Designing an antibody Fv against MTBMA_c00490

This site on MTBMA_c00490, an uncharacterized protein from Methanothermobacter marburgensis, mixes hydrophobic side chains with charged groups and exposed backbone. A binder has to cover the greasy surface without leaving buried polar groups short of partners. The structures and outcomes here all come from computation, and none from measurement.

Target sequence: MEVFDMKSFLGDEVIVRQSSGYSCGPAALATVLRNLGVHCSEAELAELAGTDESGTTMYGLILAATSKGVSARGVRMEISDLRRNHIAFVRYGDTAHYTVVLSVDDRNITLADPAMGRIRIRRDIFSKIFTGNVLVVEREED

Starting Fv: VH: QVQLQESGPGLVKPSETLSLTCTVSGFSISEYDWHWVRQAPGKGLEWLGVILGVGETEYNTPFTSRLTISVDTSKNQFSLKLSSVTAADTAVYYCARGLPGSFQHWGQGTLVTVSS VL: EIVLTQSPDFQSVTPKEKVTITCRASQSVLSALHWYQQKPDQSPKLLIKHASTLVSGIPSRFSGSGSGTDFTLTINSLEAEDAATYYCQQFLRLPLTFGQGTKLEIK

Here is the predicted structure of the unmutated complex.
């Protein structure tokens, strides 16, 4: 990737970083759950989601979120549909990866990435790696 | 309003493939998780598997070699194929929409009898 | 695989009585457990989600409790239309599993 964001994280946002090369799914989910007011560690979510050295399935993440009382579903989207706290599924090279959307504007996407932290990437570069598959996580209504 | 309707043959011969389709109306199939659940006559409910609208599948362990679940987004349908059936596969087959981990919307169910 | 064992398998009950159905999991499912009602020749109907949350439109005489391995569905003041088979279902781990069912009949 040519585009990078060197800004350090400040204050109000916490990015849960992946603890291994295959724990990006649980880490991304932990970041989003925290933003929804649900405290849960990457390690607990990895166990609930059935994470192993092959990574984590989207349905595993859905069940993990649901066991914490939070709604989750897999959705196909265009980049223009991405919103804050969407978990995007991306591929680059041989790597499959989950990453959290913080914002989308006309030219760039800002991510809370489990591997790289807070990064900013051009939309046209992101479009080459984005699969269209998104995990949408929402707090359930009473 | 979300509605699910199973369709397919009600009689299948042993060793053949059971094939069912669930037609979904009122919601886009690409946005949810879609399940097959069956119930042998007089017996309890058995989860068979799930397909996400994005195409990922998970199958219950006894069925991993015989079961295929697929989705056709252009028709808003998902399907079940169960190969090499025996009398033990006689059941009412339900399709259902998942609301994370639960089944709030069900089809009416269709009885499939495996008999020669 | 998490096995759910319900008790009793069958119960004959009198209207207006309190009915208790239990579900025991072979290992902890936290609160990741649902309850369904199924009447003859009908699809299952979700009653209780997450062990204790009553689904919208379900009568308040139904309630659920428990966590971990032991769960209870309670019908306070049974009505005739409550004659059905009741199932618990866990969603903590794949495969998703159901209890064997509890059939309630009216005396």
């Amino acid at each position: 990737m040519e585009v990078f964001d060197m800004k350090s994280f400040l204050g109000d946002e916490v990015i849960v970083r992946q603890s291994s090369g295959y724990s990006c799914g649980p880490a991304a989910l932990a970041t989003v759950l925290r933003n929804l007011g649900v405290h849960c560690s990457e390690a607990e979510l990895a166990e609930l989601a059935g994470t192993d050295e092959s990574g984590t399935t989207m349905y595993g993440l859905i069940l993990a979120a649901t066991s914490k009382g939070v709604s989750a579903r897999g959705v196909r989207m265009e980049i223009s549909d991405l919103r804050r706290n969407h978990i995007a599924f991306v591929r680059y090279g041989d790597t499959a990866h989950y990453t959290v959307v913080l914002s989308v504007d006309d030219r760039n996407i800002t991510l809370a990435d489990p591997a790289m932290g807070r990064i900013r990437i051009r939309r046209d570069i992101f479009s080459k790696i984005f699969t269209g598959n998104v995990l949408v996580v929402e707090r359930e209504e009473d | 309003q979300v509605q699910l309707q199973e369709s397919g043959p009600g009689l299948v011969k042993p060793s053949e493939t059971l094939s069912l389709t669930c037609t979904v109306s009122g919601f886009s199939i690409s946005e949810y998780d879609w399940h097959w659940v069956r119930q042998a006559p007089g017996k309890g409910l058995e989860w068979l598997g799930v397909i996400l609208g994005v195409g990922e599948t998970e199958y219950n362990t006894p069925f991993t070699s015989r079961l295929t679940i697929s989705v056709d987004t252009s028709k808003n349908q998902f399907s079940l194929k169960l190969s090499s059936v025996t009398a033990a596969d006689t059941a009412v087959y339900y399709c259902a929409r998942g609301l994370p981990g639960s089944f709030q919307h069900w089809g009416q169910g269709t009885l499939v009898t495996v008999s020669s | 695989e998490i096995v759910l064992t319900q008790s009793p398998d069958f119960q004959s009950v009198t209207p207006k009585e309190k009915v208790t159905i239990t579900c025991r999991a072979s290992q902890s499912v936290l609160s990741a457990l649902h309850w369904y009602q199924q009447k003859p020749d009908q699809s299952p109907k979700l009653l209780i989600k997450h062990a204790s949350t009553l689904v919208s439109g379900i009568p308040s005489r139904f309630s659920g409790s428990g966590s971990g391995t032991d769960f209870t569905l309670t019908i306070n003041s049974l009505e005739a239309e409550d004659a059905a088979t009741y199932y618990c279902q866990q969603f903590l781990r794949l495969p998703l599993t159901f209890g064997q069912g509890t059939k309630l009949e009216i005396k």

Residues are numbered sequentially along each chain. Binder residues are marked heavy or light, and all others belong to the target. Each trial makes a replacement in the running best and is compared with it.

Problem: How is binding affected by heavy V54S, in CDR-H2?

Solution: Very negatively, in the prediction. The valine rests against target V75, R76 and N133, all in strands. With serine the pose is too uncertain to read, so lost hydrophobic packing is only a plausible cause.

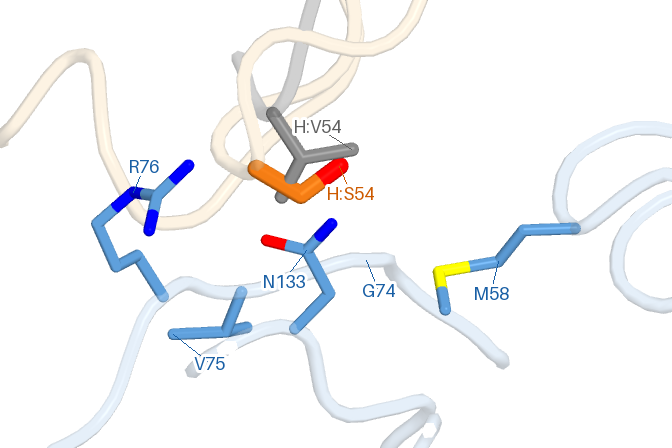
Heavy V54S, with the old side chain gray, the new one orange, and target M58, G74, V75, R76 and N133 blue. Only one of the repeated predictions is pictured each time, with dashes for its possible hydrogen bonds; a bond that most other predictions lack is treated as absent in the text.

Problem: Categorise heavy V54F: affinity-enhancing, affinity-reducing or affinity-neutral?

Solution: It is predicted to be slightly affinity-enhancing. Phenylalanine keeps the contacts with V75 and N133, gives up R76 and reaches M58 and G74. The larger ring probably covers more of the surface between helix and strands. This design becomes the running best.

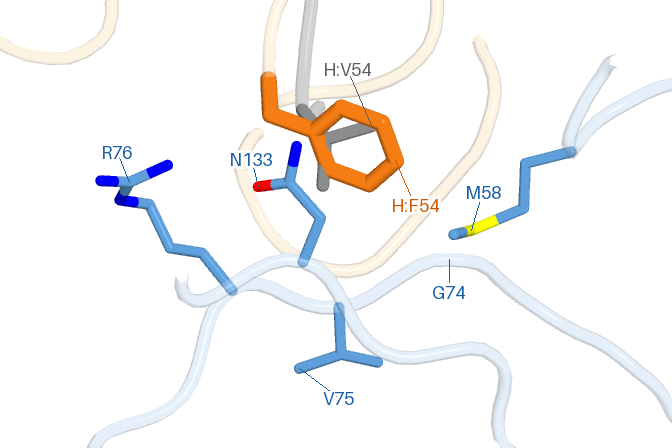
Heavy V54F beside target M58, G74, V75, R76 and N133.

Problem: What does heavy P100S, in CDR-H3, do to the strength of the complex?

Solution: It strengthens the modelled complex and is carried forward. Proline touches T66 and S71, whereas serine touches only T66. Elsewhere, heavy S30 gains a backbone-to-backbone hydrogen bond with R76. Removing the rigid proline may let the loops settle differently.

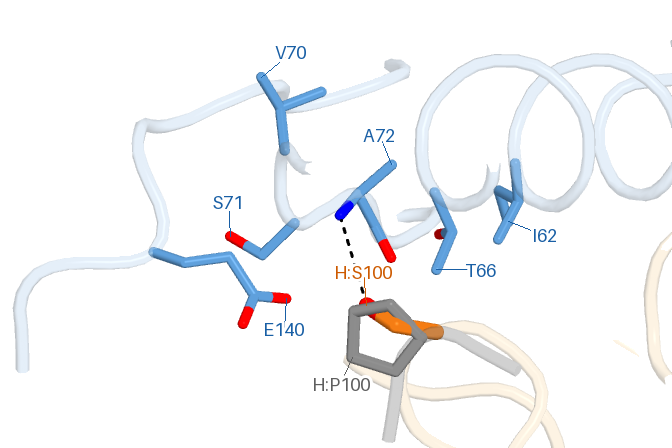
Heavy P100S near target I62, T66, S71 and E140.

Problem: How is binding affected by heavy E31R, in CDR-H1?

Solution: Predicted binding hardly changes, and glutamate stays. It only grazes R73, G74 and V75. Arginine meets V75 and makes a backbone hydrogen bond with R73, but brings two positive charges together. Heavy L99 and heavy S100 gain contacts while heavy S30 loses its bond, so gains and costs may cancel.

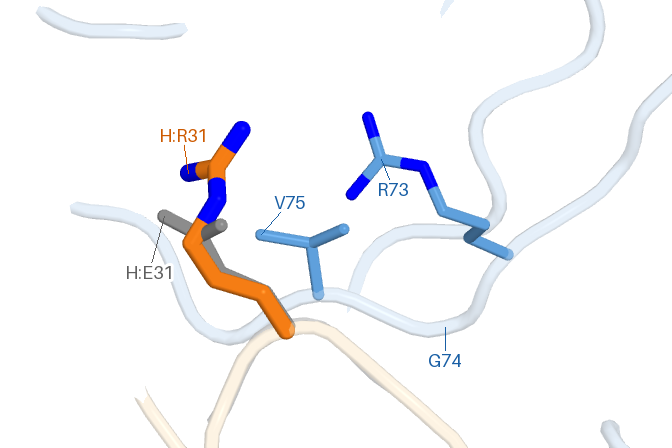
Heavy E31R beside target R73, G74 and V75.

Problem: Is heavy F54S affinity-enhancing, affinity-reducing or affinity-neutral?

Solution: Strongly affinity-reducing, as computed. Of the ring's partners, M58, G74, V75 and N133, serine keeps only N133. Nearby, heavy E56 loses its contact with T57 and its hydrogen bond to the M58 backbone. Gains elsewhere apparently cannot make up for the missing hydrophobic bulk.

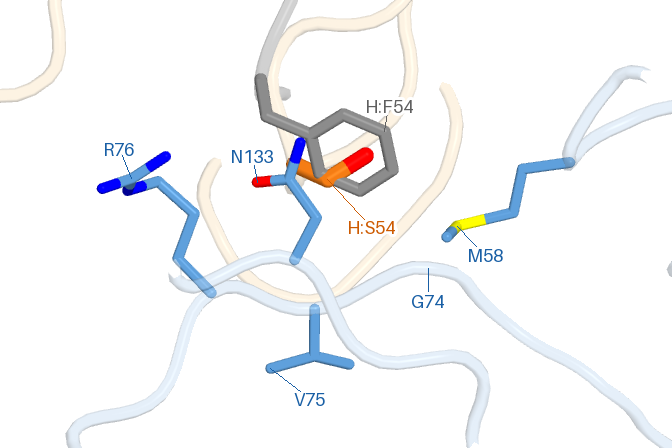
Heavy F54S with target M58, G74, V75, R76 and N133.

Problem: What does light L96Y, in CDR-L3, do to the strength of the complex?

Solution: It is predicted to weaken it. Leucine just brushes Y59 and L63, while tyrosine lies against both and hydrogen-bonds to Y59. However, heavy H35 and heavy L52 lose Y59, and light F91 loses S67. The added ring may make its contacts by displacing its neighbours.

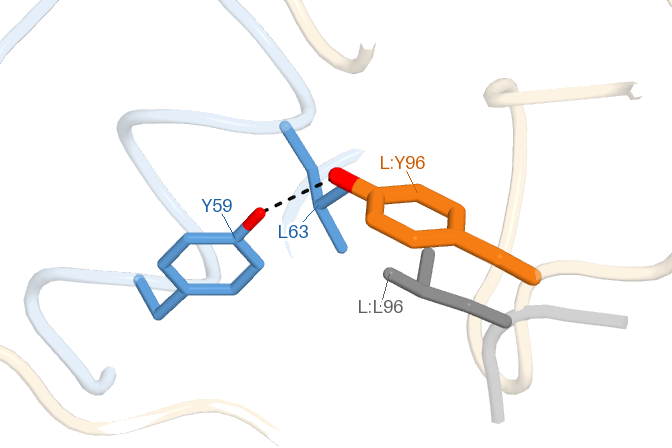
Light L96Y beside target Y59 and L63.

Problem: How is binding affected by heavy E58T, in CDR-H2?

Solution: Positively, in the prediction, and the replacement joins the running best. Glutamate hydrogen-bonds to T57 and leans on Y59, whereas threonine scarcely reaches T57. The contacts do not explain the gain, though removing a negative charge near heavy E56 might help.

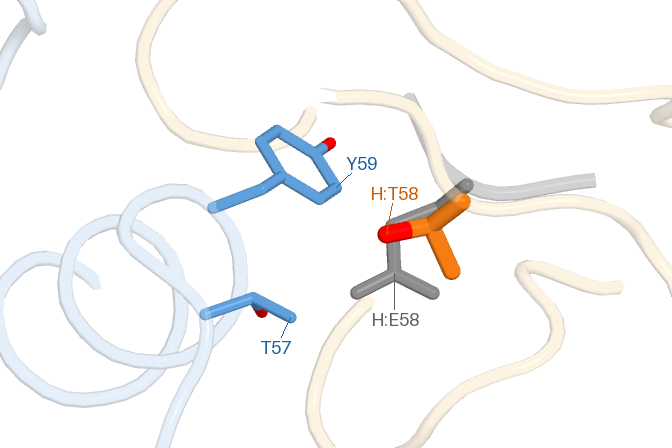
Heavy E58T beside target T57 and Y59.

Problem: Does heavy E56K enhance affinity, reduce it or leave it alone?

Solution: It greatly reduces predicted affinity. This CDR-H2 glutamate sits against T57 and M58 and hydrogen-bonds to the backbone of M58 and Y59, where a helix begins. A carboxylate suits the free NH groups at such a helix end. Lysine cannot accept those bonds, and it lands near the like charge of R91.

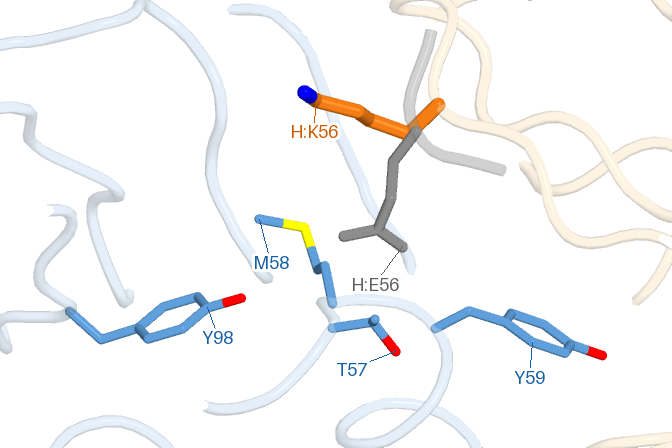
Heavy E56K with target T57, M58, Y59 and Y98.

Problem: What does light F91N, in CDR-L3, do to the strength of the complex?

Solution: Nothing notable is predicted, so phenylalanine stays. Its ring spans L63, T66 and S67, while asparagine keeps only L63. New polar links from heavy S100 and light K49 to E141 may offset the lost packing.

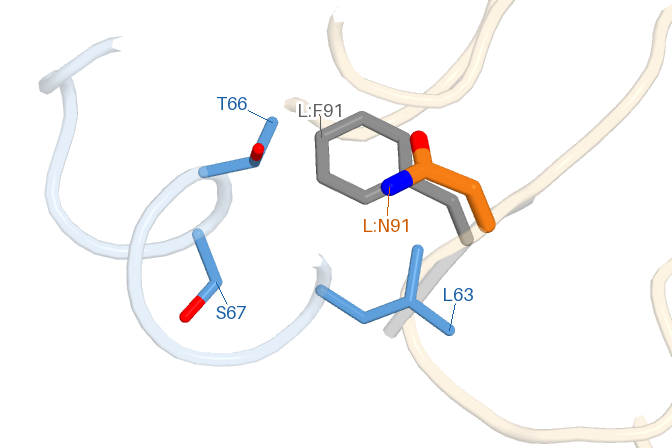
Light F91N beside target L63, T66 and S67.

Problem: How is binding affected by heavy E31S?

Solution: Negatively, as modelled. Glutamate's glancing contacts with R73, G74 and V75 give way to a backbone hydrogen bond with R73. These contacts do not explain the decline, and losing the negative charge is an unconvincing cause, since arginine is tolerated here.

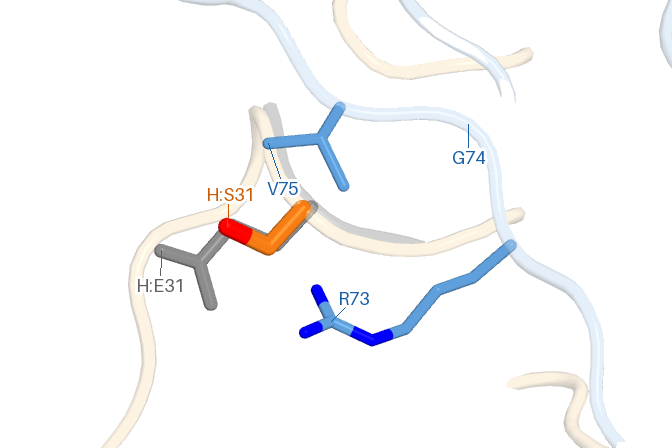
Heavy E31S near target R73, G74 and V75.

Problem: Categorise heavy E31D: affinity-enhancing, affinity-reducing or affinity-neutral?

Solution: Affinity-neutral in the prediction, and it is not kept. The shorter acid makes a backbone hydrogen bond with R73, which glutamate only skims. Heavy L99 gains R73 as heavy F54 loses V75, perhaps an even trade. Arginine, serine and aspartate all make this backbone bond, yet none improves the design.

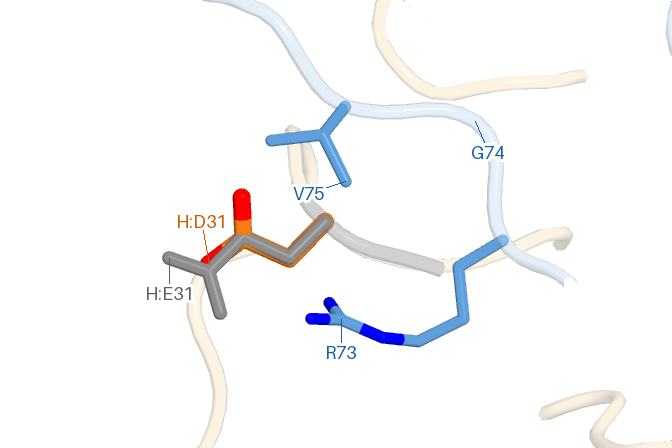
Heavy E31D with target R73, G74 and V75.

Problem: With heavy T58 now in place, what does heavy F54S do to the strength of the complex?

Solution: It again weakens the modelled complex, plainly though less severely. Serine gives up M58, G74 and V75 and hardly reaches N133. New contacts from heavy S30, heavy E31 and heavy S100 seem unable to replace the ring's packing.

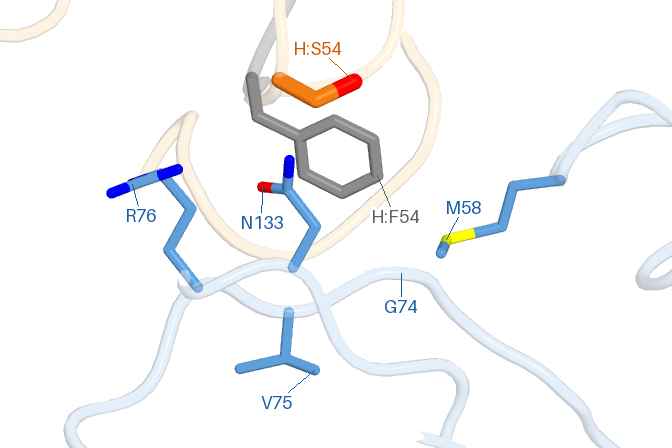
Heavy F54S near target M58, G74, V75, R76 and N133.

Problem: How is binding affected by heavy V50F, in CDR-H2?

Solution: Predicted binding suffers. Both side chains touch Y59, but with phenylalanine, heavy L52 loses Y59, heavy F54 loses V75 and light F91 loses L63. Despite new hydrogen bonds elsewhere, extra bulk beside Y59 appears to disturb the fit, as with light L96Y.

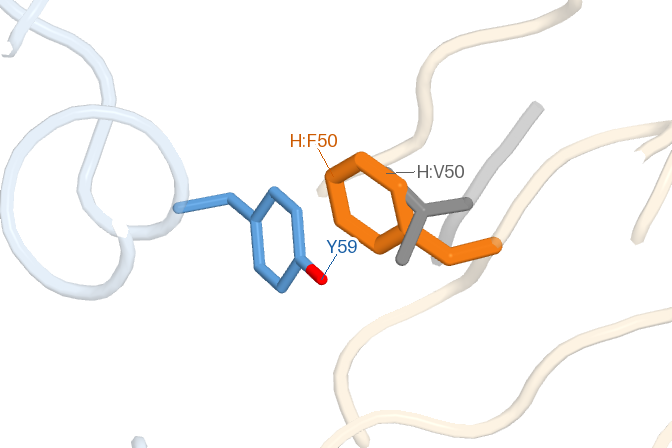
Heavy V50F beside target Y59.

Problem: Is light F91Y affinity-enhancing, affinity-reducing or affinity-neutral?

Solution: It is computed to be affinity-reducing. Tyrosine covers L63, T66 and S67 just as phenylalanine does, and light K49 and light H50 gain polar links to E140. The contacts leave the loss unexplained, although partly burying the added hydroxyl could carry a cost.

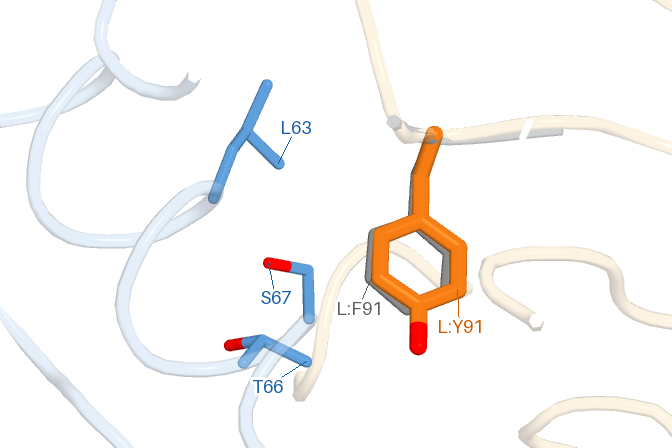
Light F91Y with target L63, T66 and S67.

Problem: What does light H50T, in CDR-L2, do to the strength of the complex?

Solution: Nothing notable, by prediction, and histidine stays. It hydrogen-bonds to the T66 backbone, whereas threonine finds no consistent partner on the target. That bond probably adds little, or is offset by shifts in packing elsewhere.

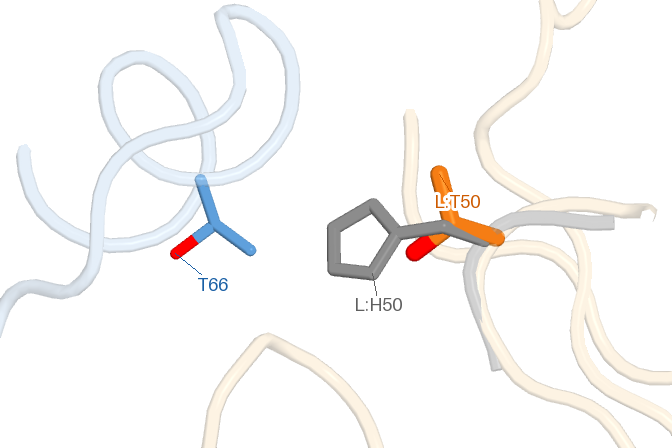
Light H50T beside target T66.

Problem: How is binding affected by heavy E56N?

Solution: Very negatively, as computed. Asparagine loses glutamate's hold on T57, M58 and Y59 and merely brushes N133. Since a neutral residue fails as lysine does, the likely shared cause is loss of the carboxylate's bonds to the target backbone.

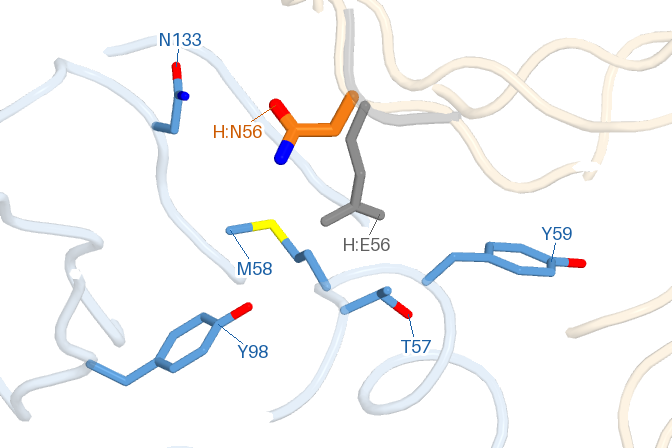
Heavy E56N with target T57, M58, Y59, Y98 and N133.

Problem: Does heavy F54T enhance affinity, reduce it or leave it alone?

Solution: It reduces predicted affinity. Threonine retains N133 but loses M58, G74 and V75. Although neighbouring residues gain contacts, it seems, like serine, too small and polar for this patch.

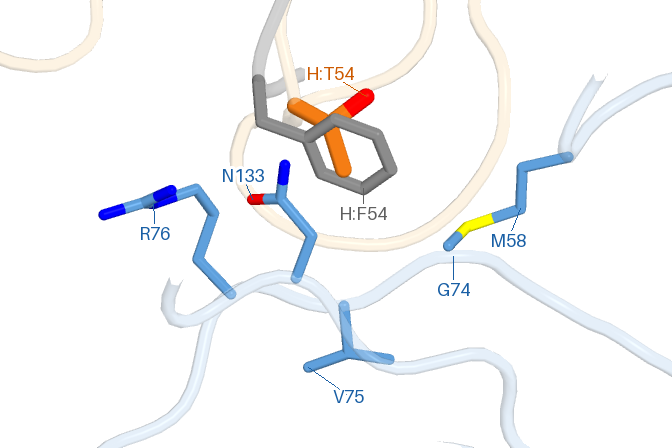
Heavy F54T beside target M58, G74, V75, R76 and N133.

The overall best carries heavy V54F/E58T/P100S and an unchanged light chain. It is predicted to bind far better than the start, and its interface is modelled with confidence.

Final Fv: VH: QVQLQESGPGLVKPSETLSLTCTVSGFSISEYDWHWVRQAPGKGLEWLGVILGFGETTYNTPFTSRLTISVDTSKNQFSLKLSSVTAADTAVYYCARGLSGSFQHWGQGTLVTVSS VL: EIVLTQSPDFQSVTPKEKVTITCRASQSVLSALHWYQQKPDQSPKLLIKHASTLVSGIPSRFSGSGSGTDFTLTINSLEAEDAATYYCQQFLRLPLTFGQGTKLEIK

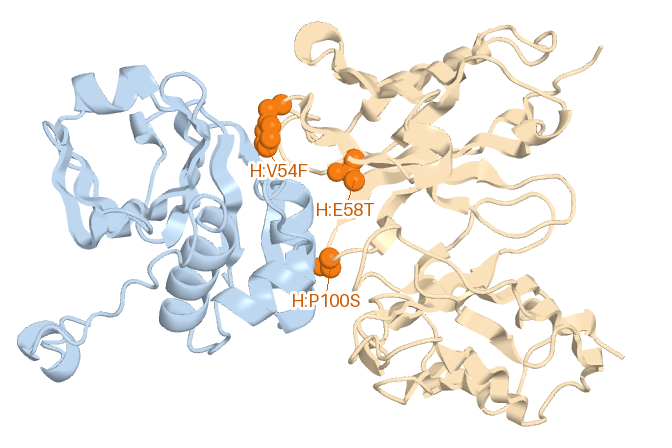
The whole final complex, with the target pale blue, the binder pale orange and the side chains of heavy V54F/E58T/P100S as orange spheres.

The predictions favor an interface anchored by CDR-H2. Heavy 56 is best left as glutamate, which reaches the backbone of M58 and Y59. Heavy 54 needs a hydrophobic side chain against V75 and its neighbours, with phenylalanine slightly ahead of valine. Threonine is preferred to glutamate at heavy 58, and serine to proline at heavy 100, for less certain reasons.

Around target Y59, the predictions favor the existing snug arrangement of heavy D33, heavy H35, heavy V50, heavy L52 and light L94. There is some latitude elsewhere: heavy 31 accepts arginine or aspartate but not serine, light 91 accepts asparagine but not tyrosine, and light 50 accepts threonine. The main things to avoid are small polar residues at heavy 54, loss of the carboxylate at heavy 56, and aromatic bulk beside Y59 at heavy 50 or light 96.